The target is the two-component system response regulator RR class I (RRI)-CheY from Synechococcales.

Target sequence: MTSSNSSTRSNSFIFVDDDPRVRDALKAELADIGVSALILSNPFELFDNTKISDSSVIFLDLILPTMSGIDCVERLRSSGFEGFIVVVTALCDPAMREQVLAAGANDFIIKSDFFDSLETVLGKYSV

Starting nanobody (VHH), numbered sequentially along the chain: DVQLQASGGGSVQAGGSLRLSCVASQNISNFYQMGWYRQVPGSQRERVALITRYNTLYAGSVEGRFTISRDNAKNSIYLQMNNLKPEDSAVYYCRASGRDNYWGQGTQVTVSS

This is the structural model for those sequences.
């Protein structure tokens, strides 16, 4: 999928990662492919009703300093969020993958794979 | 594959009650959300009630009149619909969300004035 104004497809991409180096790398990659997105450092911003909708696609780091990514997934689903949640993490733990999916995430991607295939991954969730 | 069977629709006079049932072919503890949606011809399907692991949520138009509930032993959710109004007439669908989203067949609710 090539660069576009993705807002015309009713999806909004949201990324949550507390590492500023990861956020800066993501900003650069998104700019290179012409994709706009909301990049957050703090998972609690997801619970501010003004930032997400049921058409949102949330890419969520599993390891966050104030709330685990699993707890964040559970909280989003318990609030009635019906959009996509994709956990992106450096951890390669199969038991963690099962916990994340059971909590309500749609996918679990290793962070290096995610950056290697960013445009393809975003294309999978562009509806 | 998950199958959802919705039932309990029918015709009632305004002010009446109906109870919808939705039976799942699998253990409903596998779903993080289940709910009821309704659709009037020519309109988009709208969420009516949702039951999650910890909460129930309602559309404003039905709050106080409808109650969603879950019975894990029967793999079922229910929608108790009280004080029905003509504008509640629609096809009602149940939905279950886990790794994928599953929809039941609709059940028609018709409320006459």
């Amino acid at each position: 999928m090539t660069s576009s104004n993705s807002s015309t497809r009713s999806n909004s991409f949201i990324f949550v990662d507390d590492d500023p180096r990861v956020r800066d790398a993501l900003k650069a990659e998104l700019a290179d492919i012409g994709v706009s997105a909301l990049i957050l450092s703090n998972p609690f911003e997801l619970f501010d009703n003004t930032k997400i909708s049921d058409s949102s696609v949330i890419f969520l780091d599993l390891i966050l300093p104030t709330m685990s990514g699993i707890d964040c997934v559970e909280r989003l689903r318990s609030s009635g969020f019906e959009g996509f949640i994709v956990v992106v993490t450096a951890l390669c733990d199969p038991a963690m993958r099962e916990q994340v999916l059971a909590a309500g995430a749609n996918d679990f991607i290793i962070k290096s794979d995610f950056f290697d295939s960013l445009e393809t991954v975003l294309g999978k969730y562009s509806v | 594959d998950v199958q959802l069977q919705a039932s309990g629709g029918g015709s009632v006079q305004a002010g009446g009650s109906l109870r919808l049932s939705c039976v799942a072919s699998q253990n409903i503890s596998n779903f993080y959300q289940m709910g009821w949606y309704r659709q009037v011809p020519g309109s988009q399907r709208e969420r009516v009630a949702l039951i999650t692991r910890y909460n129930t949520l309602y559309a404003g138009s039905v709050e106080g009149r409808f109650t969603i509930s879950r019975d894990n032993a029967k793999n079922s959710i229910y929608l108790q619909m009280n004080n029905l109004k003509p504008e509640d007439s629609a096809v009602y669908y149940c939905r279950a969300s886990g790794r994928d989203n599953y929809w039941g067949q609709g059940t028609q609710v018709t409320v006459s004035s």

Every structure and binding outcome described here is a computed prediction, not a measurement.

## Variant 1: Y32H/L57M/R99G

Y32H/L57M/R99G was computed to be highly unfavorable relative to the starting design. In that design, Y32 of CDR1 hydrogen-bonded to target R77 and packed against R77 and G104. R99 of CDR3 formed a salt bridge with target E98 and lay against L101, while L57 of CDR2 only grazed the target. A smaller ring at 32 and no side chain at 99 could both have cost contact, but the variant had no reliable pose in which to check.

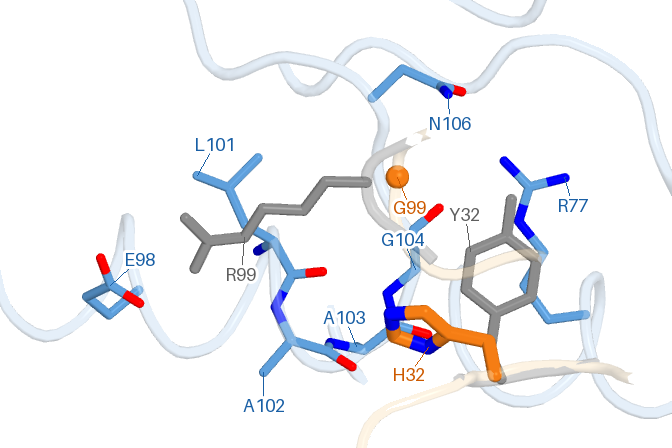
Y32H and R99G, laid onto the earlier pose near target R77, E98, L101 and G104, with old side chains gray, new ones orange and target residues blue. The close-ups each come from a single predicted structure, whose polar contacts are dashed; some don't hold up in repeat predictions, and the text doesn't count them.

## Variant 2: Y32K/Q33T/R95H

With Y32K/Q33T/R95H, predicted affinity was much lower, and the binder could not be placed with confidence. In the incumbent, still the starting design, Q33 hydrogen-bonded to the backbone of target R77 and F81, and R95 paired with target E82. Threonine lacks glutamine's reach, histidine is mostly uncharged, and lysine at 32 would bring a positive charge near target R77. Any of these might have contributed.

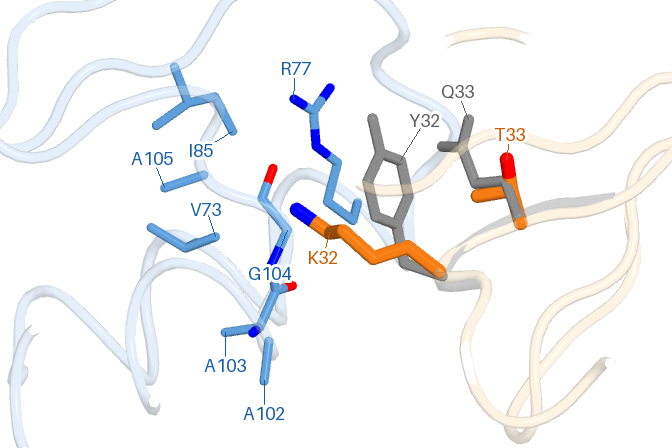
Y32K and Q33T, laid onto the earlier pose near target R77 and G104.

## Variant 3: L50T

The single CDR2 substitution L50T was predicted to be damaging. Leucine had rested on target G80, whereas the shorter threonine merely brushed E82. Binder Q33 traded its hydrogen bonds to the target backbone for bonding to E82, and T52 lost its packing on target S78. New contacts between binder Y54 and target E74 did not compensate. Glycine leaves its backbone exposed, and leucine probably covered that surface while keeping neighboring residues in register.

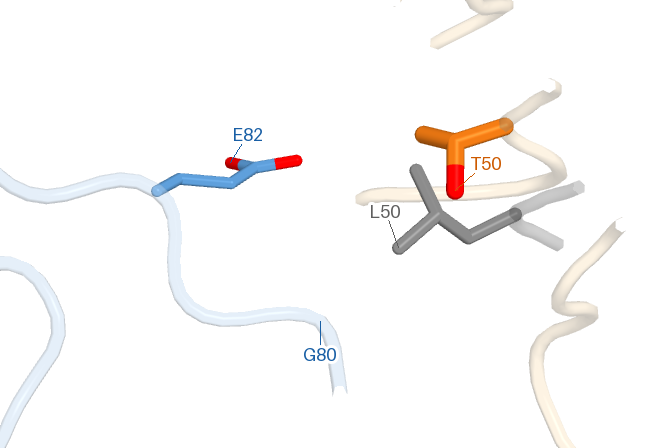
L50T beside target G80 and E82.

## Variant 4: Y32I/T52N/Y54H

The modelled interface deteriorated sharply with Y32I/T52N/Y54H. The substitutions removed the aromatic ring lying against target R77, the threonine packed on target S78, and a tyrosine that scarcely reached target E74 and S78. A branched isoleucine may be a poor replacement for a flat ring, but no dependable pose emerged and the effects could not be separated.

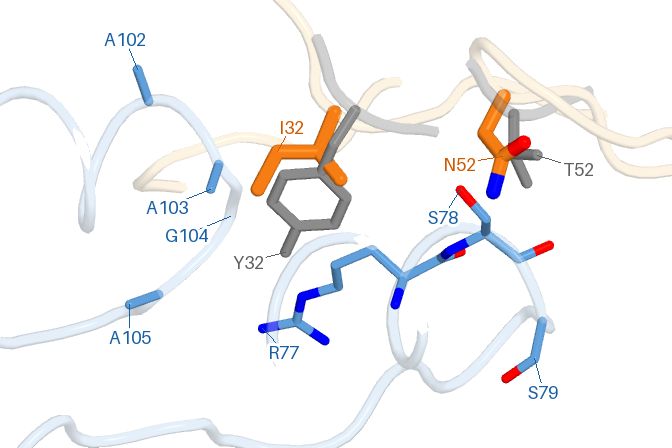
Y32I and T52N, laid onto the earlier pose near target R77, S78 and G104.

## Variant 5: Q33L/L50K/Y54R

Predicted binding was far weaker for Q33L/L50K/Y54R, whose placement on the target was uncertain. Leucine at 33 could not supply glutamine's hydrogen bonds to the backbone of target R77 and F81, and lysine at 50 put a charge where leucine had covered target G80. Together with the arginine at 54, these changes may have mismatched the polar and nonpolar parts of the surface.

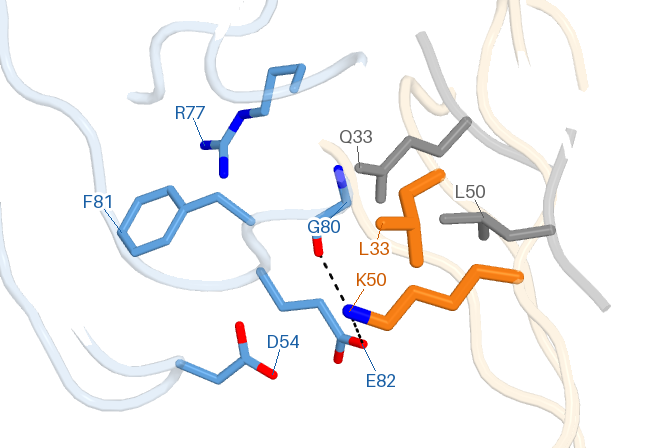
Q33L and L50K with target R77, G80, F81 and E82.

## Variant 6: Y54L

Y54L, in CDR2, was predicted to be advantageous and became the incumbent. Tyrosine had made only glancing contact with target E74 and S78, while leucine packed against S78, suggesting that a more compact hydrophobic side chain fitted this helix better. Binder R99 lost its salt bridge to target E98 and its packing on L101, so those contacts were evidently dispensable in this setting.

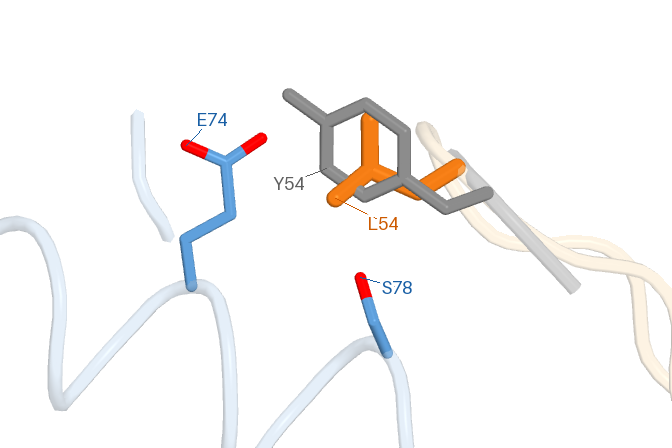
Y54L beside target E74 and S78.

## Variant 7: L54V/L57A/G98D

Against the new incumbent, L54V/L57A/G98D was computed to be strongly unfavorable, with no credible pose. Valine shortened the side chain that had just reached target S78, and alanine trimmed a marginal contact with target residues S78 to G80. Aspartate replaced a CDR3 glycine close to target N106, where added bulk, charge or lost flexibility could have disturbed the loop.

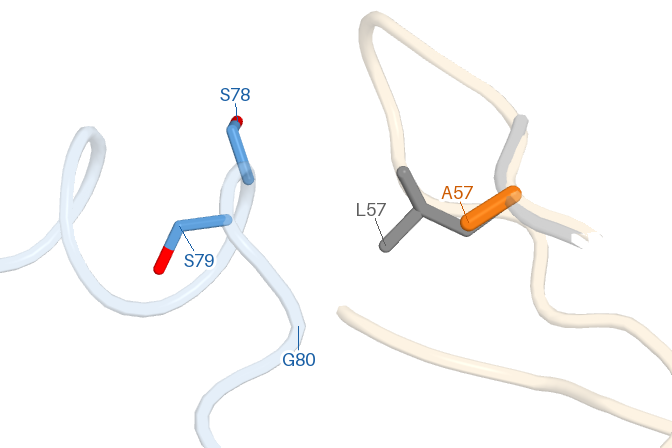
L57A, laid onto the earlier pose near target S78, S79 and G80.

## Variant 8: Y32F

Predicted affinity was lower with Y32F alone. Phenylalanine preserved the packing on target R77 and G104 but, lacking the hydroxyl, lost the hydrogen bond to R77. No other contact changed, so that bond was the likely source of tyrosine's advantage.

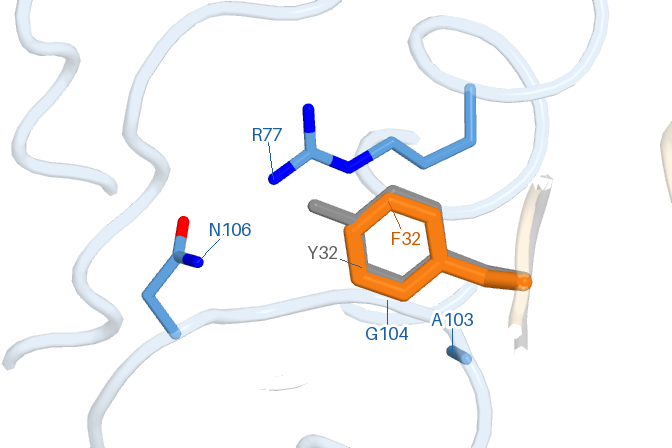
Y32F with target R77 and G104.

## Variant 9: Y32F/S97N/N101R

The modelled interface improved with Y32F/S97N/N101R, and all three substitutions were carried forward alongside Y54L. F32 again packed without hydrogen bonding, but two CDR3 positions that had lacked steady contact now engaged the target. Binder N97 hydrogen-bonded to target E82, while binder R101 bonded to the backbone of target D54 and E82 and lay against F84.

Elsewhere, binder Q33 gained packing on target R77, L50 reached target E82, and the backbone of G98 bonded to target N106. Binder T52 and L54 drew away from target S78, with L54 now resting on E74. Because Y32F alone had been unfavorable, the gain presumably came from the longer polar side chains in CDR3, although their individual shares were unresolved.

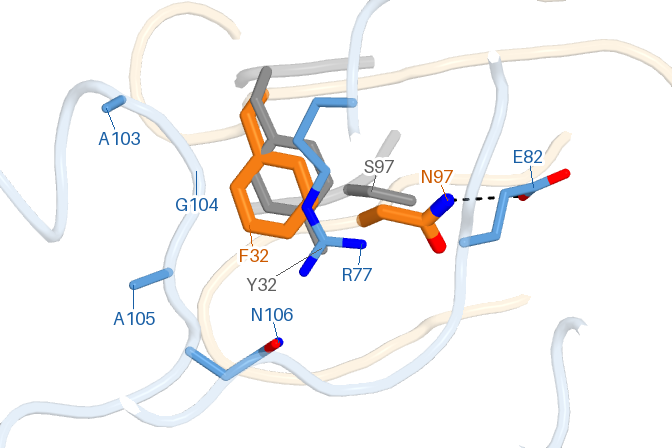
Y32F and S97N with target R77, E82, G104 and N106.

## Variant 10: R53I/L54R/N55G

For the CDR2 combination R53I/L54R/N55G, predicted binding was weaker than the incumbent's. Binder R54 formed a salt bridge with target E74 and packed on S78, while position 53 remained peripheral. Glycine, however, gave up N55's packing and backbone hydrogen bond at target S78. Binder L50 also lost target E82, and R101 lost the backbone of target D54. These losses may have outweighed the new charge pair.

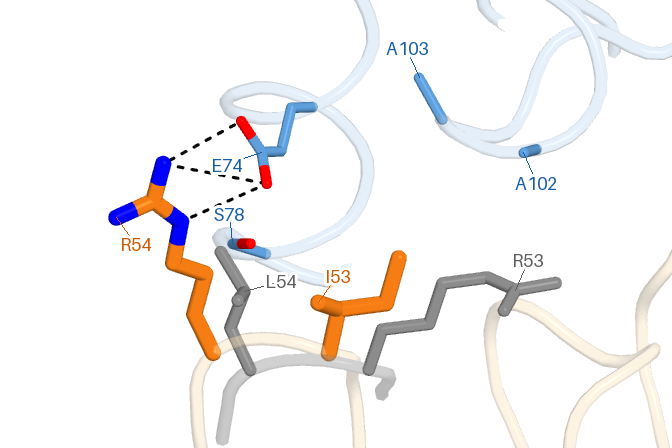
L54R and R53I with target E74, S78 and A102.

## Variant 11: S29L/L54S/N97S

S29L/L54S/N97S was computed to be unfavorable. Position 29 made no steady contact before or after, and binder S54 hydrogen-bonded to target S78 in place of leucine's packing on E74. Serine at 97 lost the bond to target E82. Binder Q33, L50 and R101 also shed contacts gained in variant 9. The result was consistent with a useful role for asparagine at 97, without isolating it.

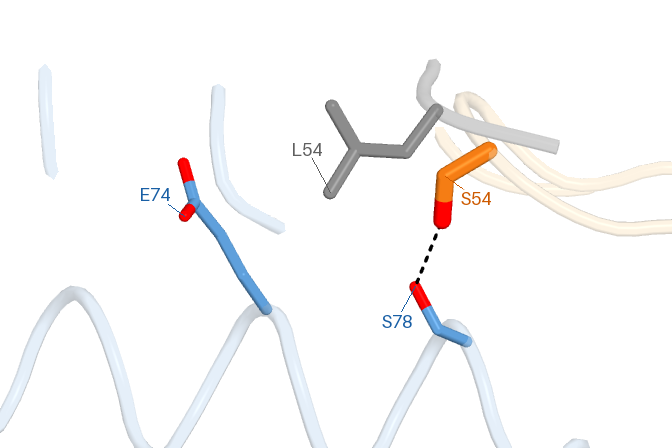
L54S beside target E74 and S78.

## Variant 12: F32E

On its own, F32E was predicted to be severely damaging. The ring had packed against target R77 and G104, and with glutamate in its place no trustworthy pose was found. Although a carboxylate can pair with arginine, this site appeared to depend on a broad, flat surface that could lie against both the arginine and the glycine backbone.

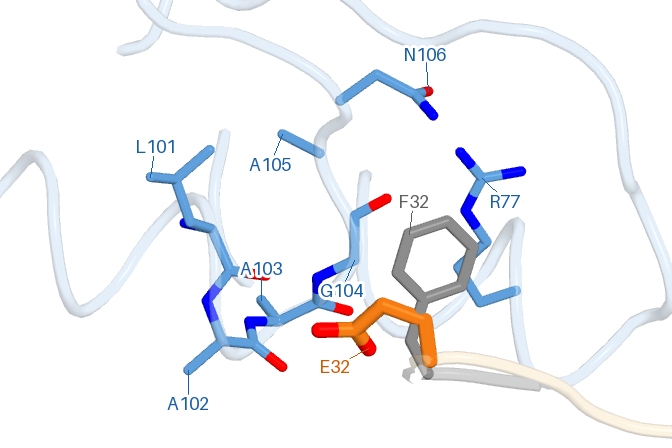
F32E, laid onto the earlier pose near target R77 and G104.

## Variant 13: R53K/G98S/R101N

Predicted affinity fell with R53K/G98S/R101N. Binder K53 gained a hydrogen bond to the backbone of target A102, and S98 retained the backbone bond to target N106. Asparagine at 101, however, kept none of arginine's contacts with target D54, E82 and F84, and binder N97 let go of E82. Extra packing by binder T52, L54 and R95 did not make up the difference. The loss of arginine's reach was a plausible cause, though it was not tested alone.

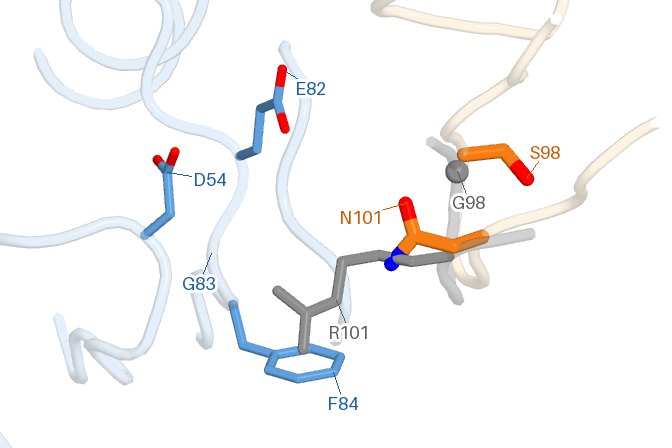
R101N and G98S with target D54, E82 and F84.

## Variant 14: L57R

The modelled interface deteriorated with L57R. Leucine had only skimmed target S78, S79 and G80, whereas arginine packed on S79 and hydrogen-bonded to its backbone. These added contacts did not explain the outcome. The cost of restraining a flexible, charged side chain and stripping away its water was one possibility.

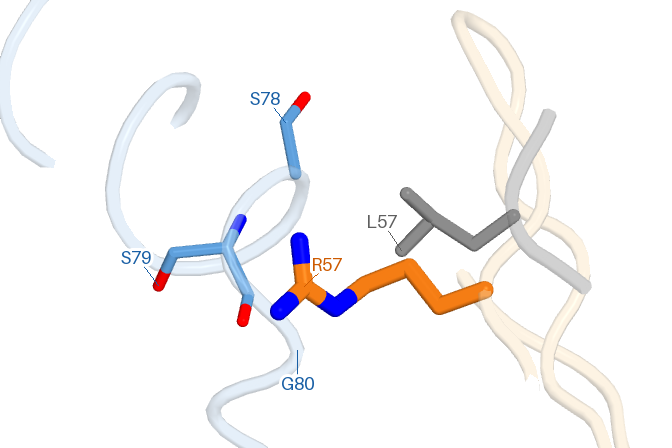
L57R beside target S78, S79 and G80.

## Variant 15: Q33M/N55T/R99N

Q33M/N55T/R99N made predicted binding much weaker and left the pose unresolved. Binder Q33 and N55 had bonded to the target backbone at R77, F81 and S78. Methionine lacks the amide for that task, and threonine holds its polar group closer to the main chain. Binder R99 had sat near the like-charged target R97 while bonding through its backbone to N106, but any relief from removing its charge was not apparent.

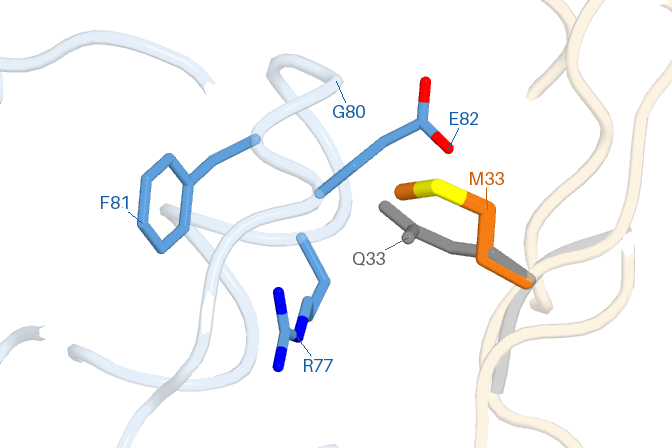
Q33M with target R77, G80, F81 and E82.

## Variant 16: Q33Y/R53L/D100F

Q33Y/R53L/D100F was computed to be very unfavorable, and no convincing complex was obtained. Binder R53 had been at the margin of target E74 and A102, and D100 at the margin of target F84 and N106. Q33 was more closely engaged, and a bulky tyrosine may not have fitted its place against the backbone of target R77 and F81. Effects of the other substitutions on loop shape remained possible.

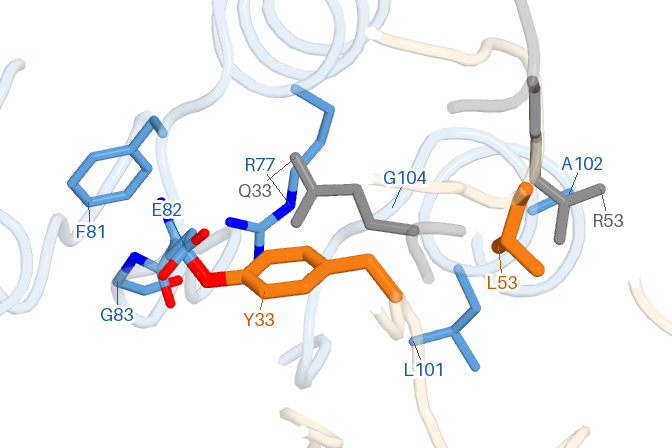
Q33Y and R53L with target R77, F81, E82 and A102.

## Variant 17: L50F/L54Y/N55R

With L50F/L54Y/N55R, predicted affinity was far lower. Binder F50 kept contact with target E82 but lost G80, Y54 only grazed target E74 and S78, and R55 lost asparagine's hydrogen bond and packing at S78. Binder T52 regained target S78, but R101 lost its bond to target D54. All three new side chains were larger yet made less contact, suggesting that CDR2 fitted poorly with this much bulk.

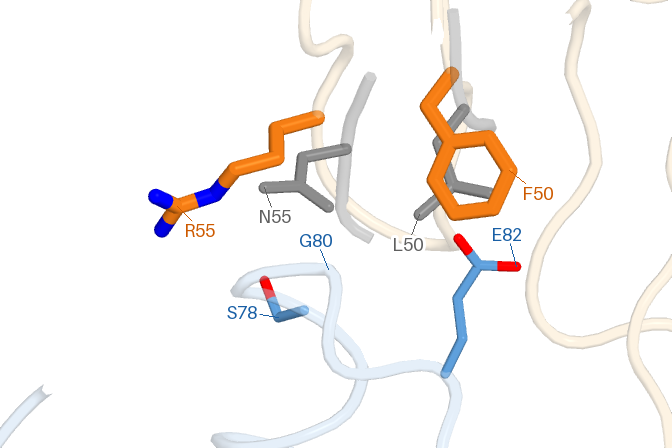
L50F and N55R with target S78, G80 and E82.

## What the predictions favor

The best design was variant 9, which carried Y32F/Y54L/S97N/N101R relative to the start. Its predicted binding was much stronger than the starting design's, and its interface was modelled with moderate confidence.

Final sequence: DVQLQASGGGSVQAGGSLRLSCVASQNISNFFQMGWYRQVPGSQRERVALITRLNTLYAGSVEGRFTISRDNAKNSIYLQMNNLKPEDSAVYYCRANGRDRYWGQGTQVTVSS

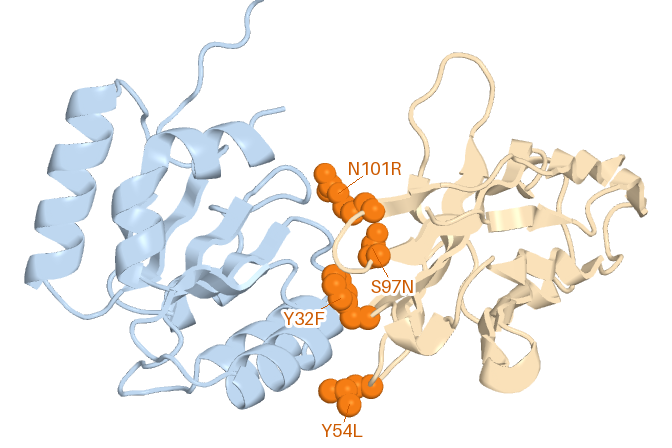
The final complex, with the target pale blue, the binder pale orange and side chains that differ from the start as orange spheres.

The predictions favored a binder that surrounded target E82 with polar partners and hydrogen-bonded to the exposed backbone nearby. Framework Y37 and R47 and CDR3 R95 and N97 all engaged E82, although the framework pair was never varied. Arginine at binder position 101 extended this patch to target D54 and F84. Amides at binder positions 33 and 55 suited the backbone around target R77, S78 and F81. Every variant replacing either fared worse, always in combination with other substitutions.

For packing, the models favored an aromatic ring at binder position 32 against target R77 and G104, with tyrosine ahead of phenylalanine in the only direct comparison. They also favored leucine at 50 over target G80, and leucine rather than tyrosine at 54 against the helix bearing target E74 and S78.

The clearest choices to avoid were glutamate at 32, threonine at 50 and arginine at 57, each predicted to be damaging alone. The predictions also discouraged enlarging several CDR2 side chains at once, or gaining a peripheral hydrogen bond or salt bridge at the expense of the contacts around target S78 and E82.